# Designing a minibinder against a TrpR like protein

The target is the TrpR like protein YerC/YecD from Candidatus Curtissbacteria.

Target sequence: MPQVSRRKLPREIEEKIKASFYEAISVVKGDKESELFLRDLLTPTERVMIPKRLAIAILLSKGWTNSMICSRLNVTNSTVASVVRTFEASEGFKTVIDKLQKNEAWRSLWQDIESLLYRFSLPGRVFIEEGAIKHKLGLKKKTLA

Starting binder sequence: HHHEEEELRELRRLRREFERRKRRFERLVRRAREEGKRTGSLRALYAARNAFRKIKLLLKYMRKADTAEEAREVLETLNEVRENFMETIREIRQ

Backbone model:
């Protein structure tokens, strides 16, 4: 934040640099390439916080409250509030989340994440996800003969 | 035999209660969805979509419940889903 340039680039140059960045993101394929690219691109702090900002958006889409997100992801209210403001007017988060929901590998990974978040839960209310319903009621009910 | 009849009566009672709570909850979800559309709240739209999916899933499990205990667990889960939903909606409205 305070290390943003003292003098702004000309608007045309700034827009072309952003466009180049968007194109770079769009050509990256799969988990391996994404990990290698983002590991090189992001600072150590960004490697921690940027994935958490996405996780906050995902939990918002699942109905988690601000306080639940703060306690489970160990993030500040300010961080969550920032993502909430972006989320409410979002086309970007909506598009990516809806695509991820159709990806079985991602859904499986996210189910593991949710399990871990709840494994270390303190006493209190827990959000009931579709996966939790299937696990809780499906194991007791043999849905297929 | 009395135990079997009592079990079947309780199961039927729990299914009726589920249907009543399901209908009531669906009305709340529809109202929140309409409010979300009006205010531009993506959180509310996701909450409504997720609630309808969970209700549909719970209805499936209620129909397959063979014992009163299974039906009670489905009904309890419906209550928890409703509480989660209302908690989210209350926060959005703040």
């Amino acid at each position: 934040m305070p290390q943003v340039s003292r003098r702004k680039l000309p608007r045309e140059i700034e827009e072309k640099i952003k466009a180049s960045f968007y194109e770079a993101i769009s050509v990256v394929k799969g988990d391996k390439e994404s990990e290698l690219f983002l590991r090189d691109l992001l600072t150590p702090t960004e490697r921690v916080m940027i994935p958490k900002r996405l996780a906050i958006a995902i939990l918002l889409s699942k109905g988690w409250t601000n306080s639940m997100i703060c306690s489970r992801l160990n993030v500040t209210n300010s961080t969550v509030a920032s993502v909430v403001r972006t989320f409410e007017a979002s086309e970007g988060f909506k598009t990516v989340i809806d695509k991820l929901q159709k990806n079985e590998a991602w859904r499986s990974l996210w189910q593991d994440i949710e399990s871990l978040l709840y494994r270390f839960s303190l006493p209190g209310r827990v959000f009931i996800e579709e996966g939790a319903i299937k696990h809780k009621l499906g194991l007791k009910k043999k849905t297929l003969a | 035999h009395h135990h079997e009849e009592e079990e079947l009566r309780e199961l039927r009672r729990l299914r009726r209660e589920f249907e009543r709570r399901k209908r009531r909850f669906e009305r709340l979800v529809r109202r929140a969805r309409e409010e979300g559309k009006r205010t531009g709240s993506l959180r509310a739209l996701y909450a409504a979509r997720n609630a309808f999916r969970k209700i549909k899933l719970l209805l499936k499990y209620m129909r397959k419940a063979d014992t009163a205990e299974e039906a009670r667990e489905v009904l309890e889960t419906l209550n928890e889903v409703r509480e989660n939903f209302m908690e989210t909606i209350r926060e959005i409205r703040q």

Nothing here is measured, and all structures and effects on binding are computed predictions.

## Polar contacts along helices 2 and 3

Problem: With the starting binder as the parent sequence, what does p.Asn50Asp + p.Lys64Met do in its helix 2?

Solution: Predicted binding is much weaker. Binder Asn50 and Lys64 lose hydrogen bonds to target Ser61 and Lys141, respectively. The new aspartate rests against target Lys62 but also near Glu129, suggesting charge repulsion, although neither change is isolated.

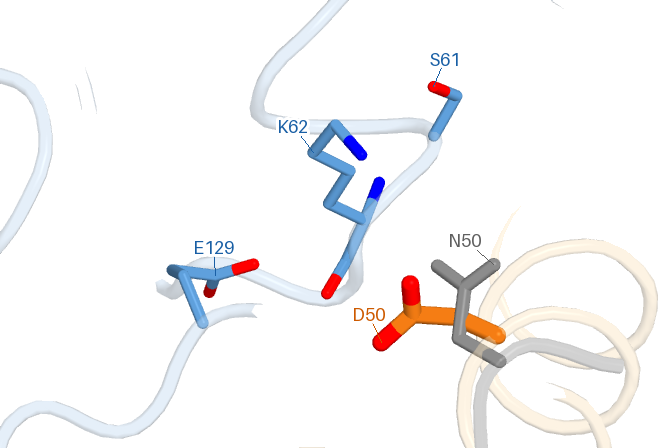
The p.Asn50Asp site with target Ser61, Lys62 and Glu129, showing the old side chain in gray, the new in orange and the target in blue. Throughout, dashed lines are the polar contacts of just the one model drawn; the text follows the consensus of the predictions, so the two can differ.

Problem: How does p.Glu87Met fare in binder helix 3?

Solution: It is expected to hurt. Methionine keeps contact with target Thr65 and adds Phe127, but cannot form glutamate's salt bridge to target Arg125. The charge pair probably matters more than the extra packing.

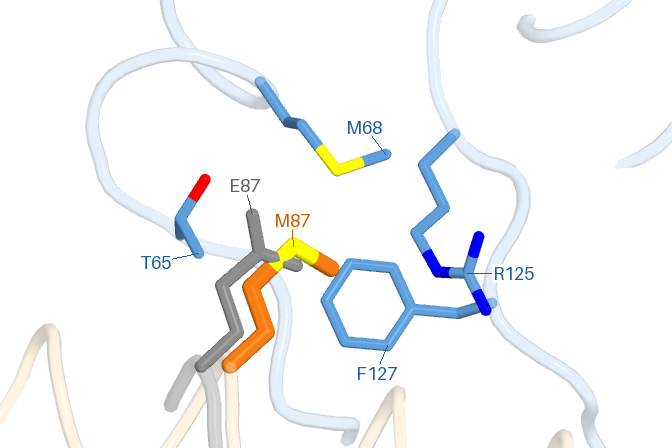
The p.Glu87Met site with target Thr65, Arg125 and Phe127.

Problem: What about p.Thr88Arg, one position along?

Solution: It is predicted to weaken binding greatly. Binder Thr88 sits against target Gly63 and hydrogen bonds to its backbone, whereas the variant cannot be placed reliably. A long, positive side chain may suit this spot poorly.

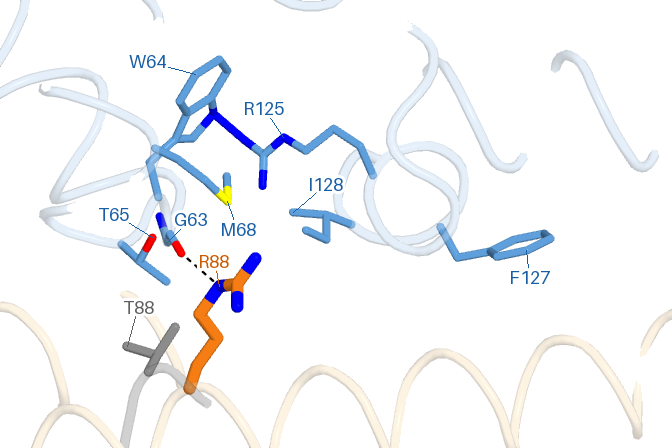
The p.Thr88Arg site with target Gly63, Met68 and Arg125.

Problem: What happens when p.Glu87Met + p.Glu91Val makes two helix 3 positions hydrophobic?

Solution: The variant underperforms in silico. The salt bridge to target Arg125 disappears, and valine touches target Thr65 without glutamate's hydrogen bond to the Asn66 backbone. This patch seems to prefer polar partners.

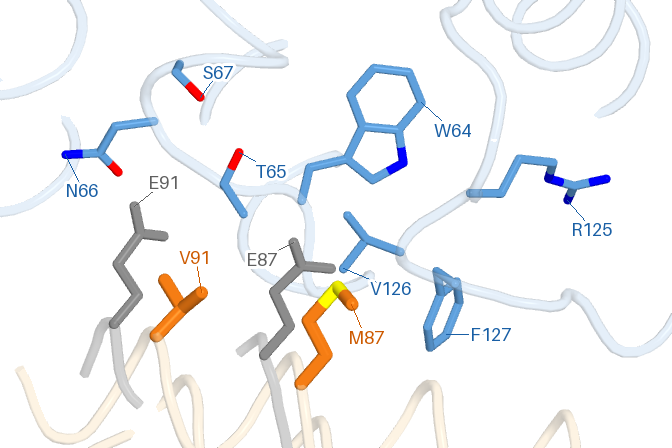
The p.Glu87Met + p.Glu91Val sites with target Thr65, Asn66 and Arg125.

Problem: How does p.Thr88Ile + p.Glu91Met affect the same patch?

Solution: Predicted binding is weaker. The new side chains still lie against target Gly63 and Thr65, but the hydrogen bonds to the target backbone at Gly63 and Asn66 are gone. Nonpolar contact apparently does not replace them.

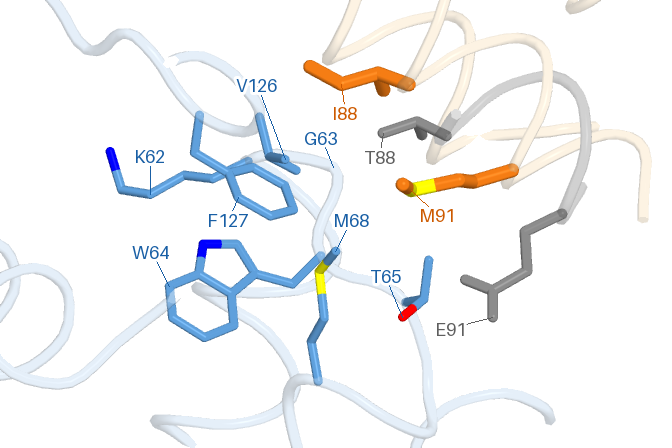
The p.Thr88Ile + p.Glu91Met sites with target Gly63 and Thr65.

## The end of helix 2 and its loop

Problem: What does p.Tyr61Met + p.Lys64Glu do near the end of binder helix 2?

Solution: It is expected to hurt considerably. Binder Tyr61 spans target Ile133, Lys134, Leu137 and Gly138, while methionine reaches only Lys134 and Leu137. Binder Glu64 keeps the backbone hydrogen bond to target Lys141, but binder Glu70 loses its salt bridge there. Losing the broad aromatic ring is a plausible cause, though not an isolated one.

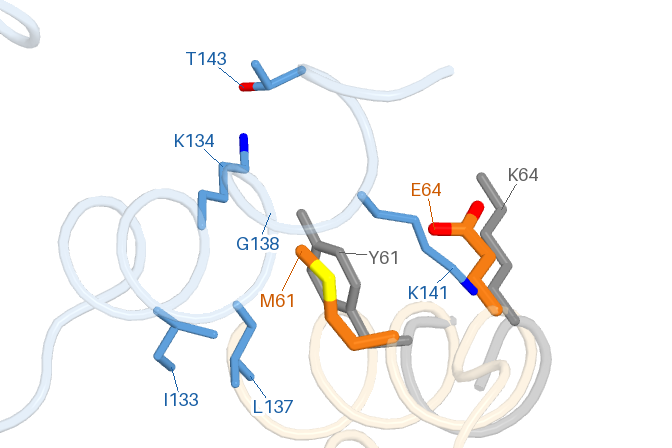
The p.Tyr61Met + p.Lys64Glu sites with target Ile133, Leu137 and Lys141.

Problem: How does the adjoining loop take p.Asp66Phe?

Solution: The change is predicted to weaken binding. Phenylalanine only grazes target Lys141, which loses its salt bridges to binder Asp66 and Glu70. An uncharged ring is probably a poorer partner for that lysine.

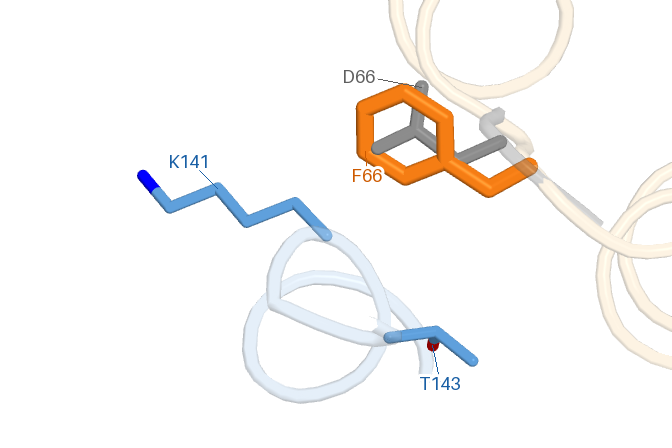
The p.Asp66Phe site with target Lys141 and Thr143.

## The binding face of the two helices

Problem: What follows from p.Arg53His, midway along helix 2?

Solution: This variant outperforms in silico and becomes the parent sequence. Arginine simply lies against target Glu130, whereas histidine also hydrogen bonds to it. Binder Asn50 gains a hydrogen bond to target Glu129 and contact with Lys62. These gains may outweigh the contacts lost by binder Leu42 and Arg43.

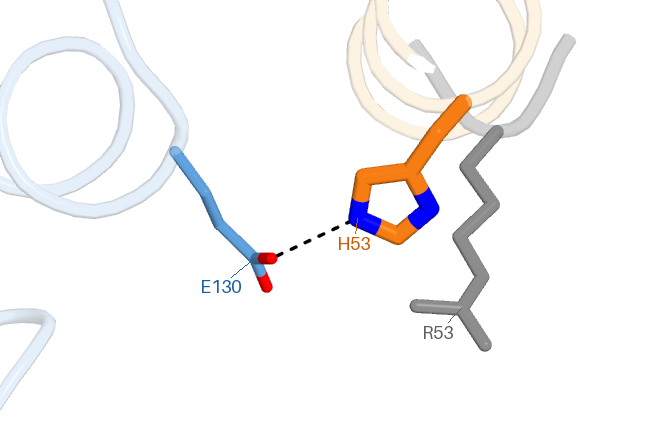
The p.Arg53His site with target Glu130.

Problem: With binder His53 in place, how does p.Thr88Arg fare?

Solution: Predicted binding is again much weaker, and the variant's position on the target is uncertain. Threonine only brushes target Gly63, Thr65 and Met68 in this parent sequence, so the trouble probably lies in what arginine introduces.

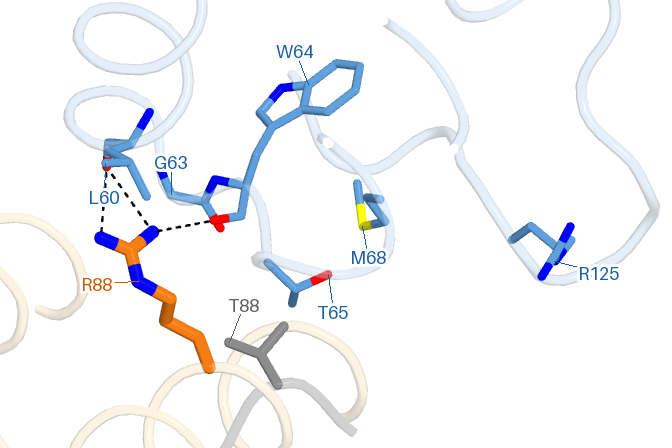
The p.Thr88Arg site with target Gly63, Thr65 and Met68.

Problem: What does p.Lys54Tyr do in helix 2?

Solution: It is expected to hurt greatly. Tyrosine lies across target Ile128, Glu129, Glu130 and Ile133, but lacks lysine's salt bridge to Glu129 and hydrogen bond to the Ile128 backbone. Binder Asn50 also loses its bond to target Glu129. This acidic stretch appears to favor a positive charge over broader packing.

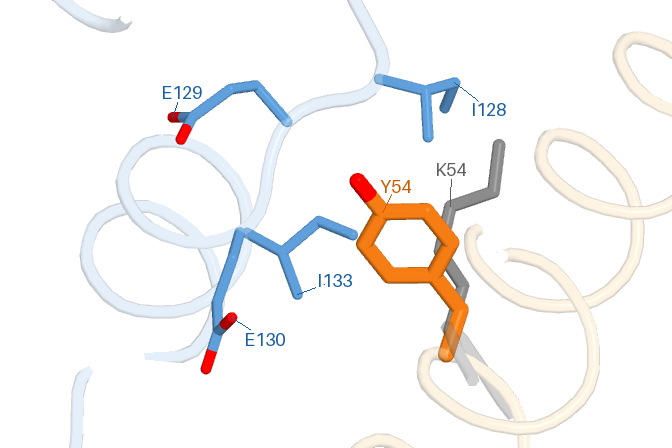
The p.Lys54Tyr site with target Ile128, Glu129, Glu130 and Ile133.

Problem: How does p.Lys64Ile + p.Val81Ser, one change on each helix, compare?

Solution: It underperforms badly in silico. Binder position 64 trades a glancing contact with target Lys142 for a backbone hydrogen bond to Lys141. Serine hardly reaches target Ile128, against which valine sits. That lost hydrophobic contact may be responsible, but the changes are not separated.

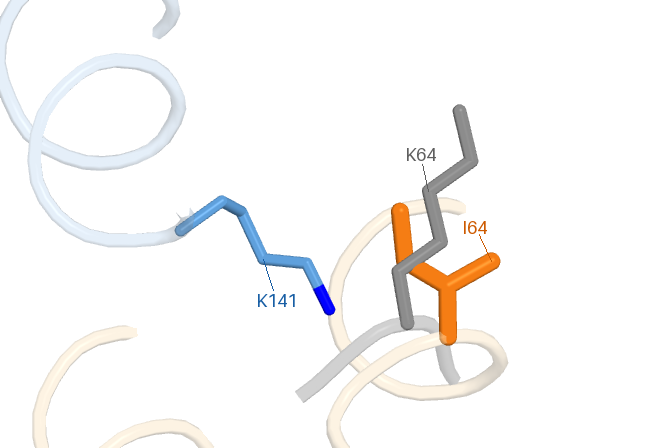
The p.Lys64Ile site with target Lys141.

Problem: What about p.Tyr61Asp + p.Glu80Thr, also spanning both helices?

Solution: The pair is predicted to weaken binding sharply, and no dependable bound arrangement emerges. In the parent sequence, Tyr61 covers target Ile133 and Leu137, and binder Glu80 pairs with target Lys136. Putting a charge against hydrophobic residues and removing a salt bridge could both contribute.

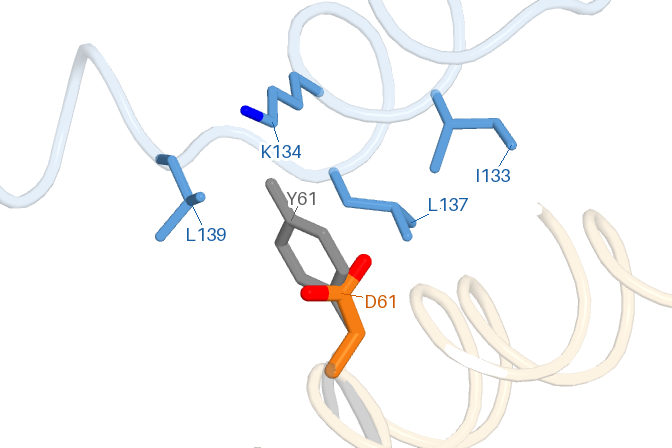
The p.Tyr61Asp site, overlaid on the parent sequence's pose, with target Ile133 and Leu137.

Problem: What results from p.Arg43Ser + p.Thr88Gln, in helices 2 and 3 respectively?

Solution: Predicted binding is stronger, and both changes join the parent sequence. Serine gives up arginine's contacts with target Leu60, Asn66 and Val84 and just skims Gly63. Glutamine replaces threonine's faint contacts with hydrogen bonds to the target backbone at Lys62 and Gly63, and packing against Met68. Its neutral amide plausibly suits this target loop, though the credit belongs to the pair.

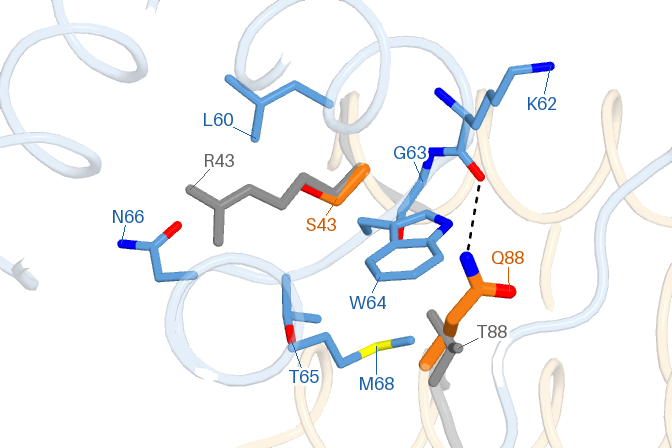
The p.Arg43Ser + p.Thr88Gln sites with target Lys62, Gly63, Asn66 and Met68.

## The binder's loop and flanking helices

Problem: What does p.Ala65Arg do in the loop?

Solution: It is expected to hurt. Alanine only grazes target Lys142, while arginine hydrogen bonds to the backbone of target Leu137. However, binder Glu80 loses its contacts with target Tyr118 and Ile128, so the local gain may carry a cost elsewhere.

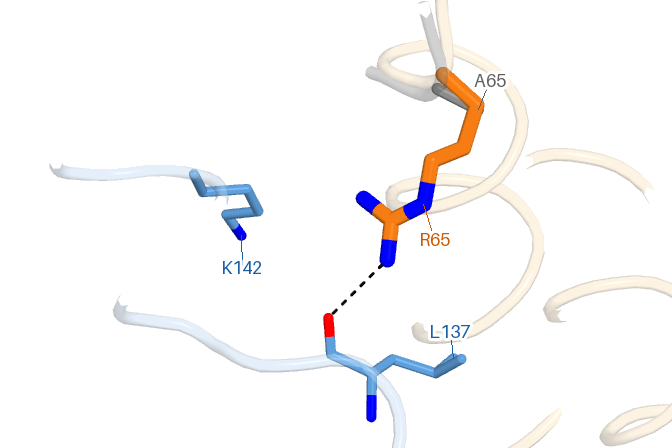
The p.Ala65Arg site with target Leu137 and Lys142.

Problem: What happens when p.Lys64Gly removes the neighboring side chain?

Solution: Predicted binding is essentially unchanged, and the parent sequence keeps lysine. Contacts with target Thr143 and Leu144 give way to a backbone hydrogen bond to Lys141, and binder Glu91 gains a bond to target Ser67. The lysine side chain seems dispensable here.

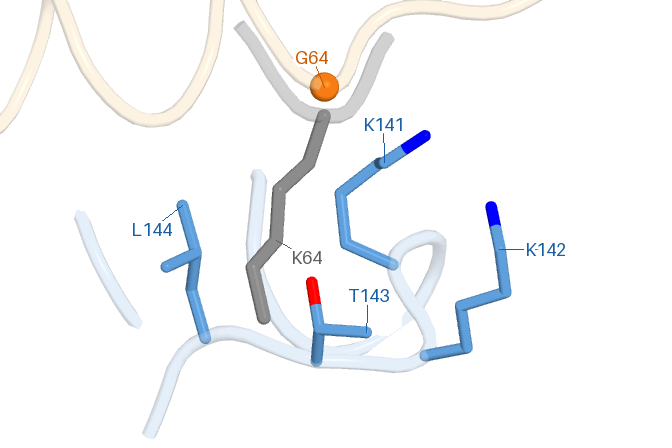
The p.Lys64Gly site with target Lys141, Thr143 and Leu144.

Problem: How does helix 3 take p.Glu70Trp + p.Glu80Phe?

Solution: The variant underperforms by a wide margin in silico, with no trustworthy placement on the target. Binder Glu70 and Glu80 form salt bridges to target Lys142 and Lys136, respectively, and the latter glutamate also hydrogen bonds to target Tyr118. Aromatic rings cannot reproduce those charge pairs, which may explain the result.

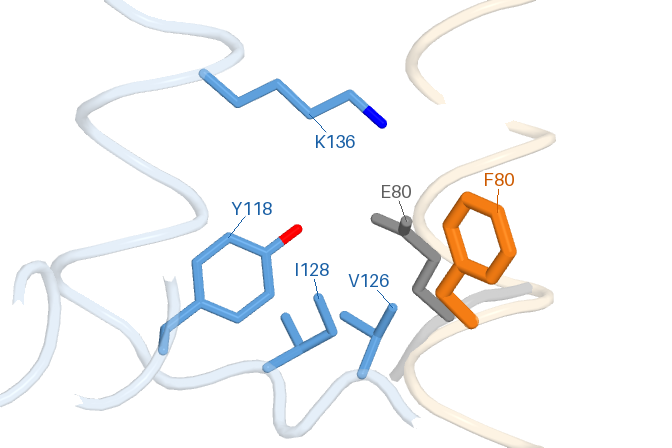
The p.Glu80Phe site with target Tyr118, Ile128 and Lys136.

Problem: What does p.Tyr46Asn + p.Glu91Thr do across the two helices?

Solution: Predicted binding is far weaker. Binder Tyr46 rests on target Ser61 and Phe87, and binder Glu91 hydrogen bonds to target Thr65. The shorter replacements may fail to reach these partners, but the modelled complex is too uncertain to tell.

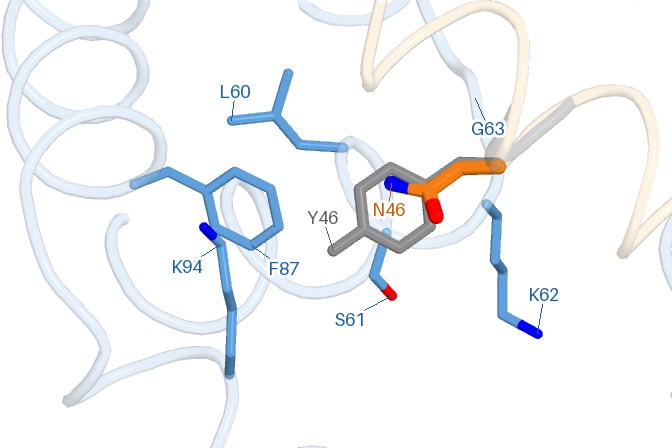
The p.Tyr46Asn site, overlaid on the parent sequence's pose, with target Ser61 and Phe87.

## The whole interface

The best design carries p.Arg43Ser + p.Arg53His + p.Thr88Gln, and its predicted binding is much stronger than the starting binder's, with a confidently modelled interface.

Final binder sequence: HHHEEEELRELRRLRREFERRKRRFERLVRRAREEGKRTGSLSALYAARNAFHKIKLLLKYMRKADTAEEAREVLETLNEVRENFMEQIREIRQ

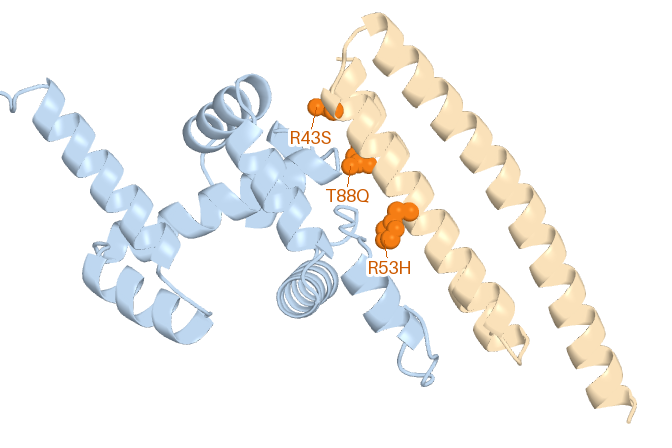
The final complex, with the target in pale blue, the binder in pale orange and side chains that differ from the start as orange spheres.

The predictions favor a hydrophobic center, with binder Leu57, Leu58, Tyr61, Val74 and Val81 covering target Ile128, Ile133 and Leu137, and binder Tyr46 resting separately on target Phe87. Support for these positions comes from modelled contacts and, for the tyrosines and Val81, paired changes.

Around that center, they favor matched polar groups: positive Lys54 and hydrogen-bonding His53 on the binder facing target Glu129 and Glu130, and binder glutamates at 70 and 80 facing target lysines. Near target Lys62 to Thr65, they favor binder Glu91 and a neutral amide at 88, the latter tested only alongside Ser43.

Binder position 64 tolerates glycine. The predictions argue against arginine at binder position 65 or 88, against shrinking the hydrophobic anchors, and against trading the charged residues at 54, 66 or 87 for bulky uncharged ones.